Side-chain changes in a minibinder against SarZ

The target is the HTH-type transcriptional regulator SarZ.

Target sequence: MNLNDNIIADIRQFNRSYTNILGLLDKHVLNTGYSFTDARVILEIGFLEQCIANNLVENLDIDRSYMSRIITKLSKDGLINKEFSTLDNRTSLIRLTPKGITLFNQLNEKSDEQIVKLLQGLSQKEIKEIHASMLLIQKTLDRLEEL

Starting binder sequence: GEALKQAKAQYDQYKAQLIKLLKENNVDIDVDDLIAKIEKKGTSADRIAITLQQAMNENGIPQISSKALGEIVKVLQEIMFFLFEIKRLQ

In silico complex, binder last:
Amino acid sequence: MNLNDNIIADIRQFNRSYTNILGLLDKHVLNTGYSFTDARVILEIGFLEQCIANNLVENLDIDRSYMSRIITKLSKDGLINKEFSTLDNRTSLIRLTPKGITLFNQLNEKSDEQIVKLLQGLSQKEIKEIHASMLLIQKTLDRLEEL
Amino acid sequence: GEALKQAKAQYDQYKAQLIKLLKENNVDIDVDDLIAKIEKKGTSADRIAITLQQAMNENGIPQISSKALGEIVKVLQEIMFFLFEIKRLQ
């Protein structure tokens, strides 16, 4: 089977349509004075068990100078703390403060609410079908990372 | 062909719309350079938003409203869609 222009075009159209359905930004979260990129950094810090600045740069593909400015802003605003590692005297661990955890939870709750609202127009059967399809896509794409 | 002419017309229309939005929000950046960076970094809405905000930071441009950011990212997605269509049809 040849990879042809129709398959590629259909995947591009799916990507565009899927992004429009989910929406890009939660207006209520971003009215807090934090950018979309700030929010992504907070989420990443919250998901990692042990976070250093290099994890953020690599995982989010953000320039080091820009990441440094973001980390400085979040620390100054009391959302994160830097802690020295007991095993590596030049590496700082980055952790959410209680204020940072509150924002992390707000970001996650708003994302969940958007998903729930999207699915409310669907039957339970349709929800199961979408869920299974997304897991299949995820599993297939994970195989590309093993190559 | 007709499809290629239509894709180019759509690309130009959305690019003109982008220029207007950037001006309205005082975002003075090189549009062609931004499009090239998005093409290299990825065209999902999340990647476009990050790439735009990084470019704004590099040019000393303060944060814009979430509404303006969303509008600009949406137009950039349309630009990238038709840019890829142009390349596919050539």

Every structure and binding effect described here is computed rather than measured.

What does N57L do to the starting binder, whose N57 on helix 3 lies against target Y66 and R69 and hydrogen-bonds to the latter? Predicted affinity is far lower, and the start remains the incumbent, the best design so far. The mutant cannot be placed reliably on SarZ, but leucine's inability to form that hydrogen bond may contribute.

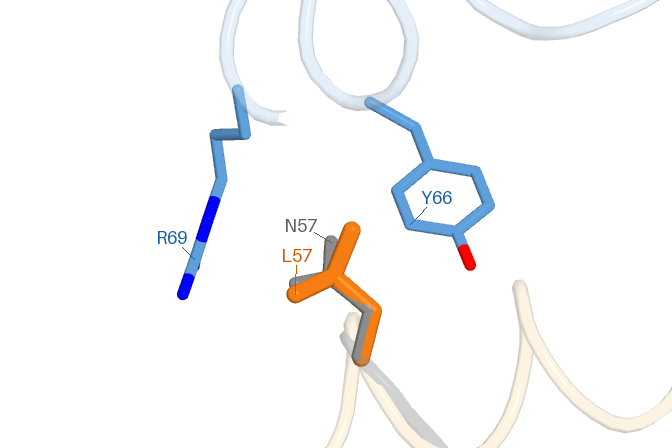
N57L overlaid on the earlier pose beside target Y66 and R69, with the old side chain gray, the new one orange and target residues blue. Only one of the repeated predictions is pictured each time, with dashes for its possible hydrogen bonds; the text counts only contacts that most of the models share.

Binder I50, on helix 3, rests on target F36 and I62; how does I50T fare? It has lower predicted affinity. No dependable pose emerges, though a smaller, more polar threonine would plausibly cover this hydrophobic pair less well.

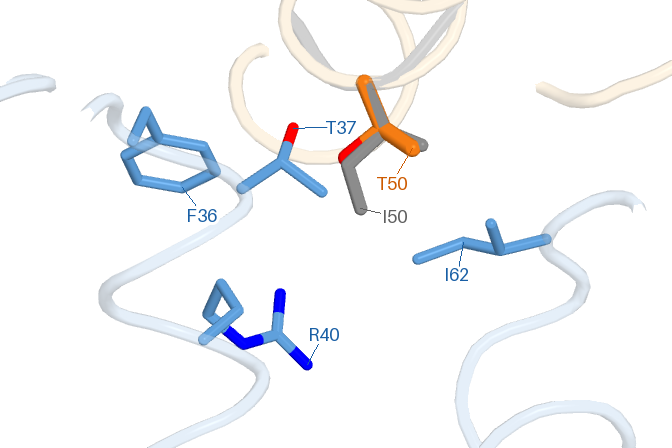
I50T overlaid on the earlier pose, with target F36, T37, R40 and I62.

What happens with R47G and Q77M together? On binder helix 3, R47 forms a salt bridge with target D61 and hydrogen-bonds to the backbone of L60 and D61, while Q77 on helix 4 grazes target T19 and N20. Predicted affinity is lower. Losing arginine's bonds is a possible cause, but the pose is uncertain and neither change is tested alone.

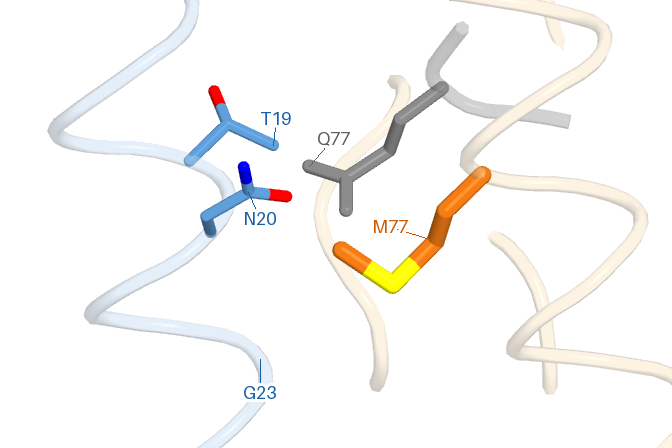
Q77M with target T19, N20 and G23.

How does the binder respond to N57Y and Q77F, replacing the asparagine against target Y66 and R69 and the glutamine near target T19 and N20? Predicted affinity is far higher, and this mutant becomes the incumbent. Y57 keeps both neighbors and also contacts target S65, with a hydrogen bond, while F77 lies across target R16, T19 and L24. The rings probably bury more surface, outweighing lost polar contacts such as binder R47's salt bridge, though the credit cannot be divided between them.

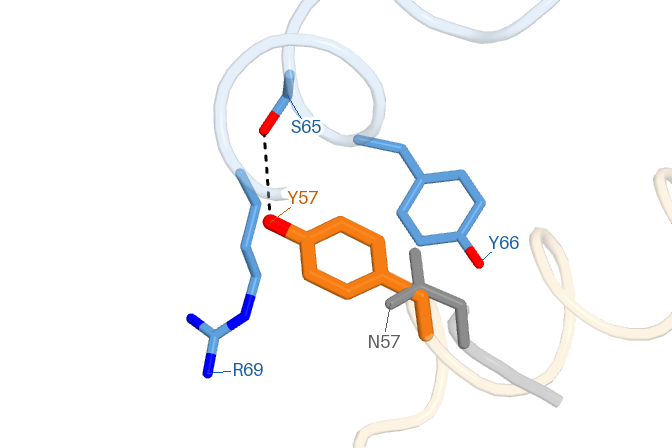
N57Y with target S65, Y66 and R69.

Binder D46 on helix 3 touches target F36, and Q63 in the following loop touches target S35, so what comes of D46V with Q63N? The pair gives far lower predicted affinity. V46 still meets F36, whereas the shorter N63 hardly reaches S35. Lost reach or lost charge may matter, but these modest contact differences do not explain so large a drop.

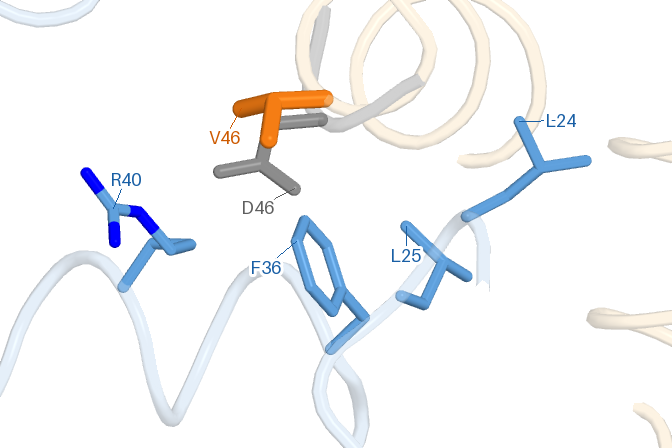
D46V with target L24, L25, F36 and R40.

What follows from Y14A and F77D, when Y14 on binder helix 1 only brushes target R16, and F77 covers target R16, T19 and L24? Predicted affinity comes out lower. D77 forms a salt bridge with R16, but binder E78 loses its own, along with its hydrogen bond to target N20. The mutant seems to give up a hydrophobic contact merely to exchange one ion pair for another, although Y14A may also contribute.

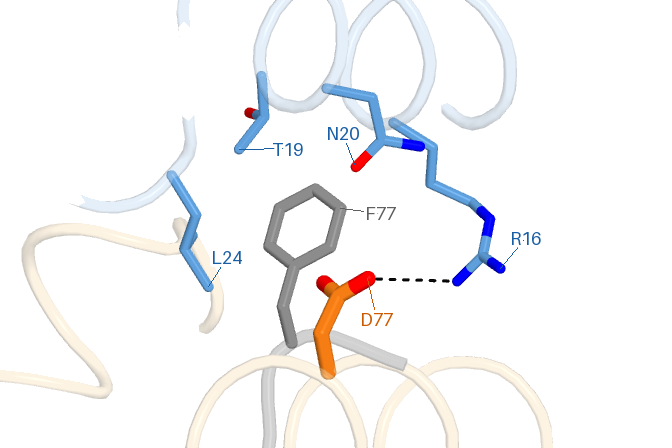
F77D with target R16, T19, N20 and L24.

On binder helix 4, E78 pairs with target R16 and hydrogen-bonds to N20, and F82 leans on the same arginine; what is the effect of E78G with F82M? The result is lower predicted affinity. Neither new residue keeps a lasting contact with SarZ, and binder F77 parts from target L24. A looser hold around R16 is the likely reason, and glycine may also weaken the helix.

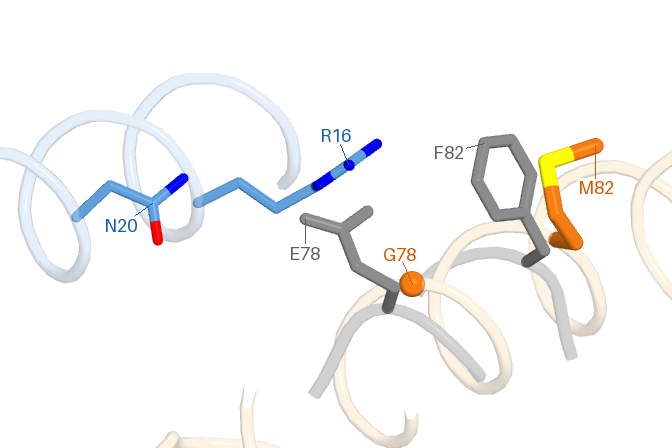
E78G and F82M with target R16 and N20.

What about G70V and F84G, also on helix 4, where G70 has no consistent partner and F84 just skims target R12? Predicted affinity is higher, so both changes are carried forward. V70 lightly touches target L25 and L30, and G84 remains marginal to R12. Elsewhere, binder L69 settles on target L25, binder R88 meets target A9, and binder Q54 regains a hydrogen bond to target D63. The benefit may come from how the binder seats overall, and cannot be assigned to either change.

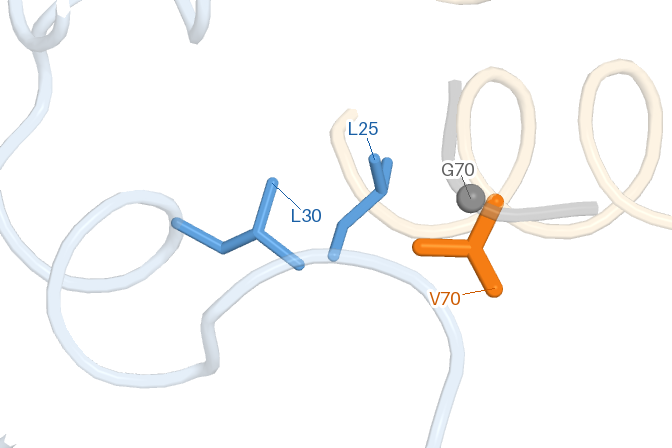
G70V with target L25 and L30.

Binder Y57 hydrogen-bonds to target S65 and lies against Y66 and R69; how does Y57L alone compare? Leucine gives lower predicted affinity. It still touches Y66 and R69, but the S65 bond disappears, as does binder Q54's bond to the target D63 backbone. Together with N57L, this suggests that a purely aliphatic side chain suits this partly polar surface poorly.

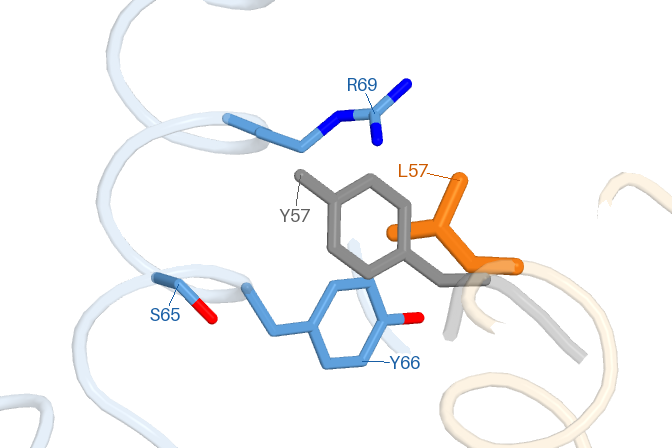
Y57L with target S65, Y66 and R69.

Where do K41H and F81Q lead? K41 on binder helix 2 forms a salt bridge with target D61 and bonds to its backbone, while F81 on helix 4 rests on target R12 and R16. They lead to lower predicted affinity. H41 touches and hydrogen-bonds to D61 without the salt bridge, and Q81 keeps only the bond from its own backbone to R12. Either the missing charge or the missing ring could be responsible.

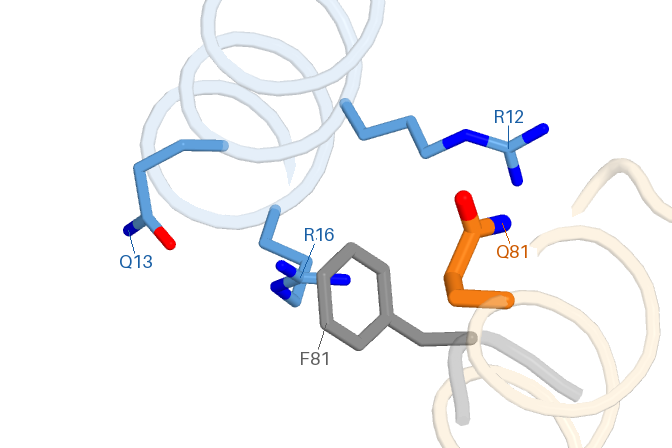
F81Q with target R12, Q13 and R16.

Q53 on binder helix 3 hydrogen-bonds to the side chain and backbone of target T37, so what does Q53E do? With higher predicted affinity, it becomes the incumbent. E53 keeps those bonds, adds one to the target F36 backbone and nestles against S35 and F36. A carboxylate probably suits this spot because the start of a target helix offers free backbone NH groups and a partial positive charge. Binder Y57 loses its bond to target S65, which therefore seems dispensable.

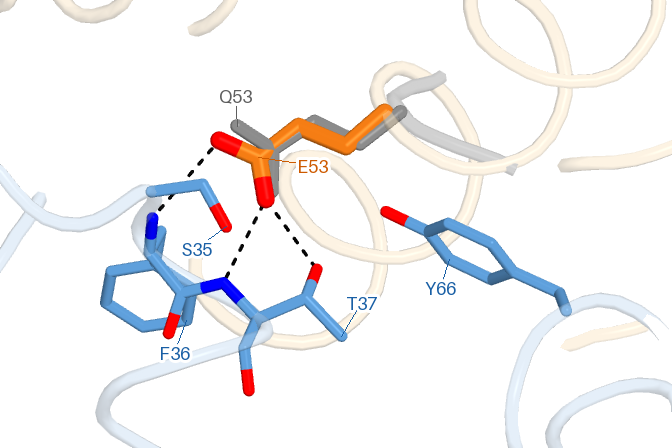
Q53E with target S35, F36, T37 and Y66.

How do V70I and E78A play out, given that V70 grazes target L25 and L30 while E78 bonds to target R16 and N20? Predicted affinity is lower than the incumbent's. I70 makes fuller contact, with target K27 and L30, but A78 holds nothing steadily and binder F82 leaves R16. As with the mutant containing E78G, losing the glutamate's bonds is a plausible cost.

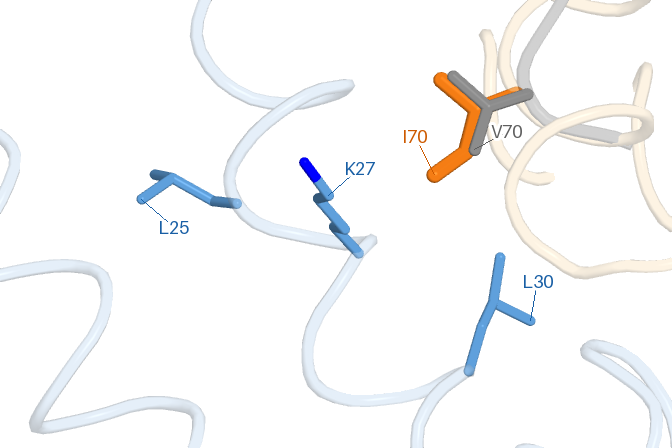
V70I with target L25, K27 and L30.

What if D46L, at the aspartate against target F36, accompanies Y57I, at the tyrosine against target Y66 and R69? This mutant's predicted affinity is far lower. L46 stays on F36, but I57 reaches only Y66, and binder K41 loses its salt bridge to target D61. Isoleucine may be too short to replace the ring. Both mutants with a hydrophobic residue at 46 fall steeply, hinting that the acid matters, though neither isolates it.

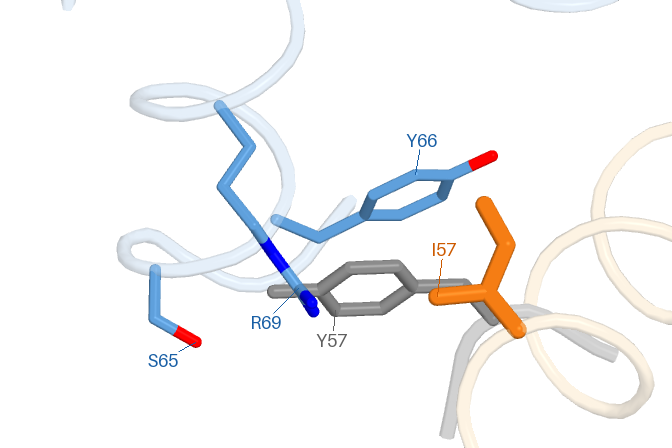
Y57I with target S65, Y66 and R69.

How does F81N with R88K turn out? Binder F81 covers target R12 and R16, while R88, late in helix 4, pairs with target D5, touches A9 and sits near the like-charged R12. Lower predicted affinity results. N81 contacts only R12, and K88, despite keeping the charge, merely brushes target I8. Both changes probably loosen this end of the helix from SarZ.

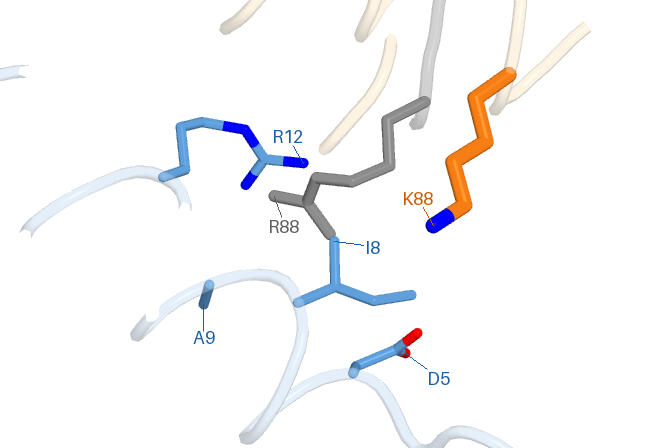
R88K with target D5, I8, A9 and R12.

What does F81L do by itself, replacing the ring that lies on target R12 and R16? Predicted affinity is lower. L81 touches both arginines, but its backbone bond to R12 is gone, and binder A49, L69 and K74 lose contacts at target L24 and L25. A flat aromatic face likely suits arginine better, perhaps through cation–π attraction.

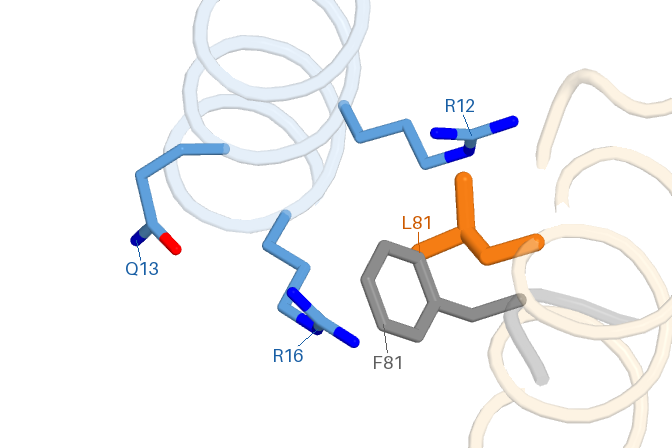
F81L with target R12, Q13 and R16.

With binder K41 paired to target D61 and binder F77 spread over target R16, T19 and L24, what do K41Y and F77Y bring? Together they give lower predicted affinity. Y77 retains the ring's contacts and adds a hydrogen bond to T19, but Y41 finds no stable partner. The lost salt bridge seems the likelier cause, although the new hydroxyl could carry its own cost.

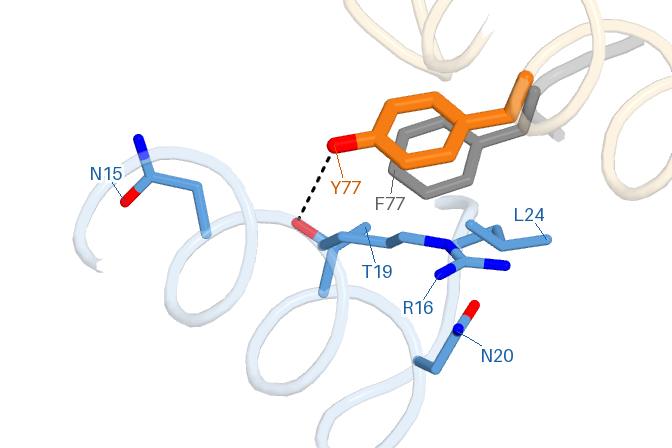
F77Y with target N15, R16, T19, N20 and L24.

How does Y57L fare alongside Q63H? Binder Y57 lies on target Y66 and R69, and binder Q63 touches target S35 and hydrogen-bonds to the G33 backbone. The mutant has lower predicted affinity. Both new side chains keep the packing, but the G33 bond is lost, as is binder Q54's bond to the target D63 backbone. That second loss accompanies every replacement of Y57, suggesting that tyrosine helps position its neighbor.

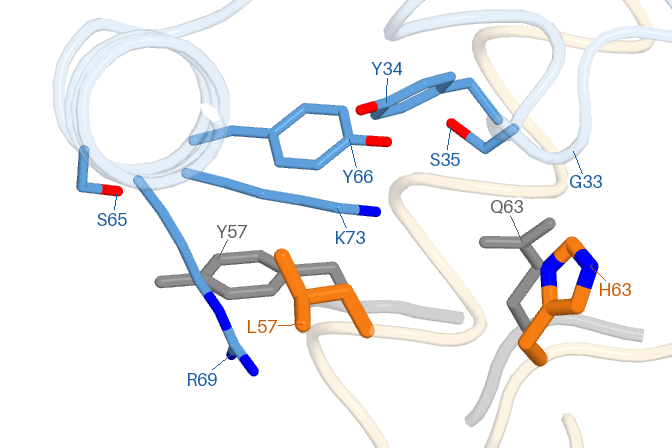
Q63H and Y57L with target G33, Y34, S35, S65, Y66, R69 and K73.

The best design overall is the incumbent established by Q53E, which also carries N57Y, G70V, Q77F and F84G. Its predicted affinity is far higher than the start's, and its interface is modelled with confidence.

Final binder sequence: GEALKQAKAQYDQYKAQLIKLLKENNVDIDVDDLIAKIEKKGTSADRIAITLEQAMYENGIPQISSKALVEIVKVLFEIMFFLGEIKRLQ

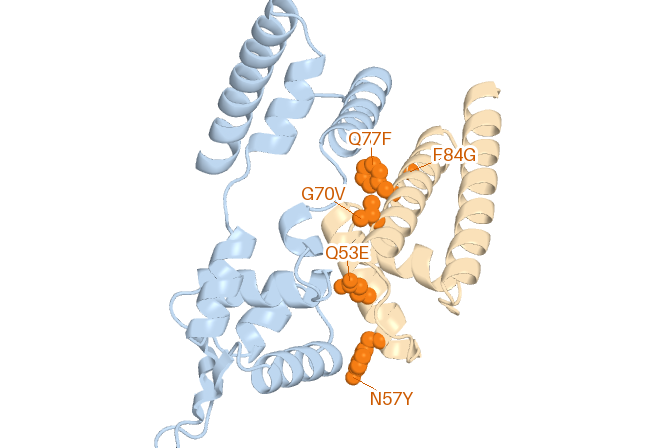
The whole final complex, with SarZ pale blue, the binder pale orange and side chains that differ from the start as orange spheres.

Against SarZ, the predictions favor an interface carried mainly by binder helices 3 and 4. On helix 3, single changes support hydrophobic isoleucine at 50 against target F36 and I62, glutamate at 53 for the backbone of target F36 and T37, and tyrosine at 57 against target Y66 and R69. On helix 4, they support phenylalanine at 81 over target R12 and R16.

Paired changes point less firmly to phenylalanine at binder position 77, acids at 46 and 78, glutamine at 63, and valine at 70 together with glycine at 84. They also favor lysine at 41 and arginine at 88, facing target D61 and D5 respectively. The predictions argue against aliphatic residues at 57, against removing the ring at 77 or 81, and against giving up the salt bridges at 41 and 78 for an extra contact elsewhere.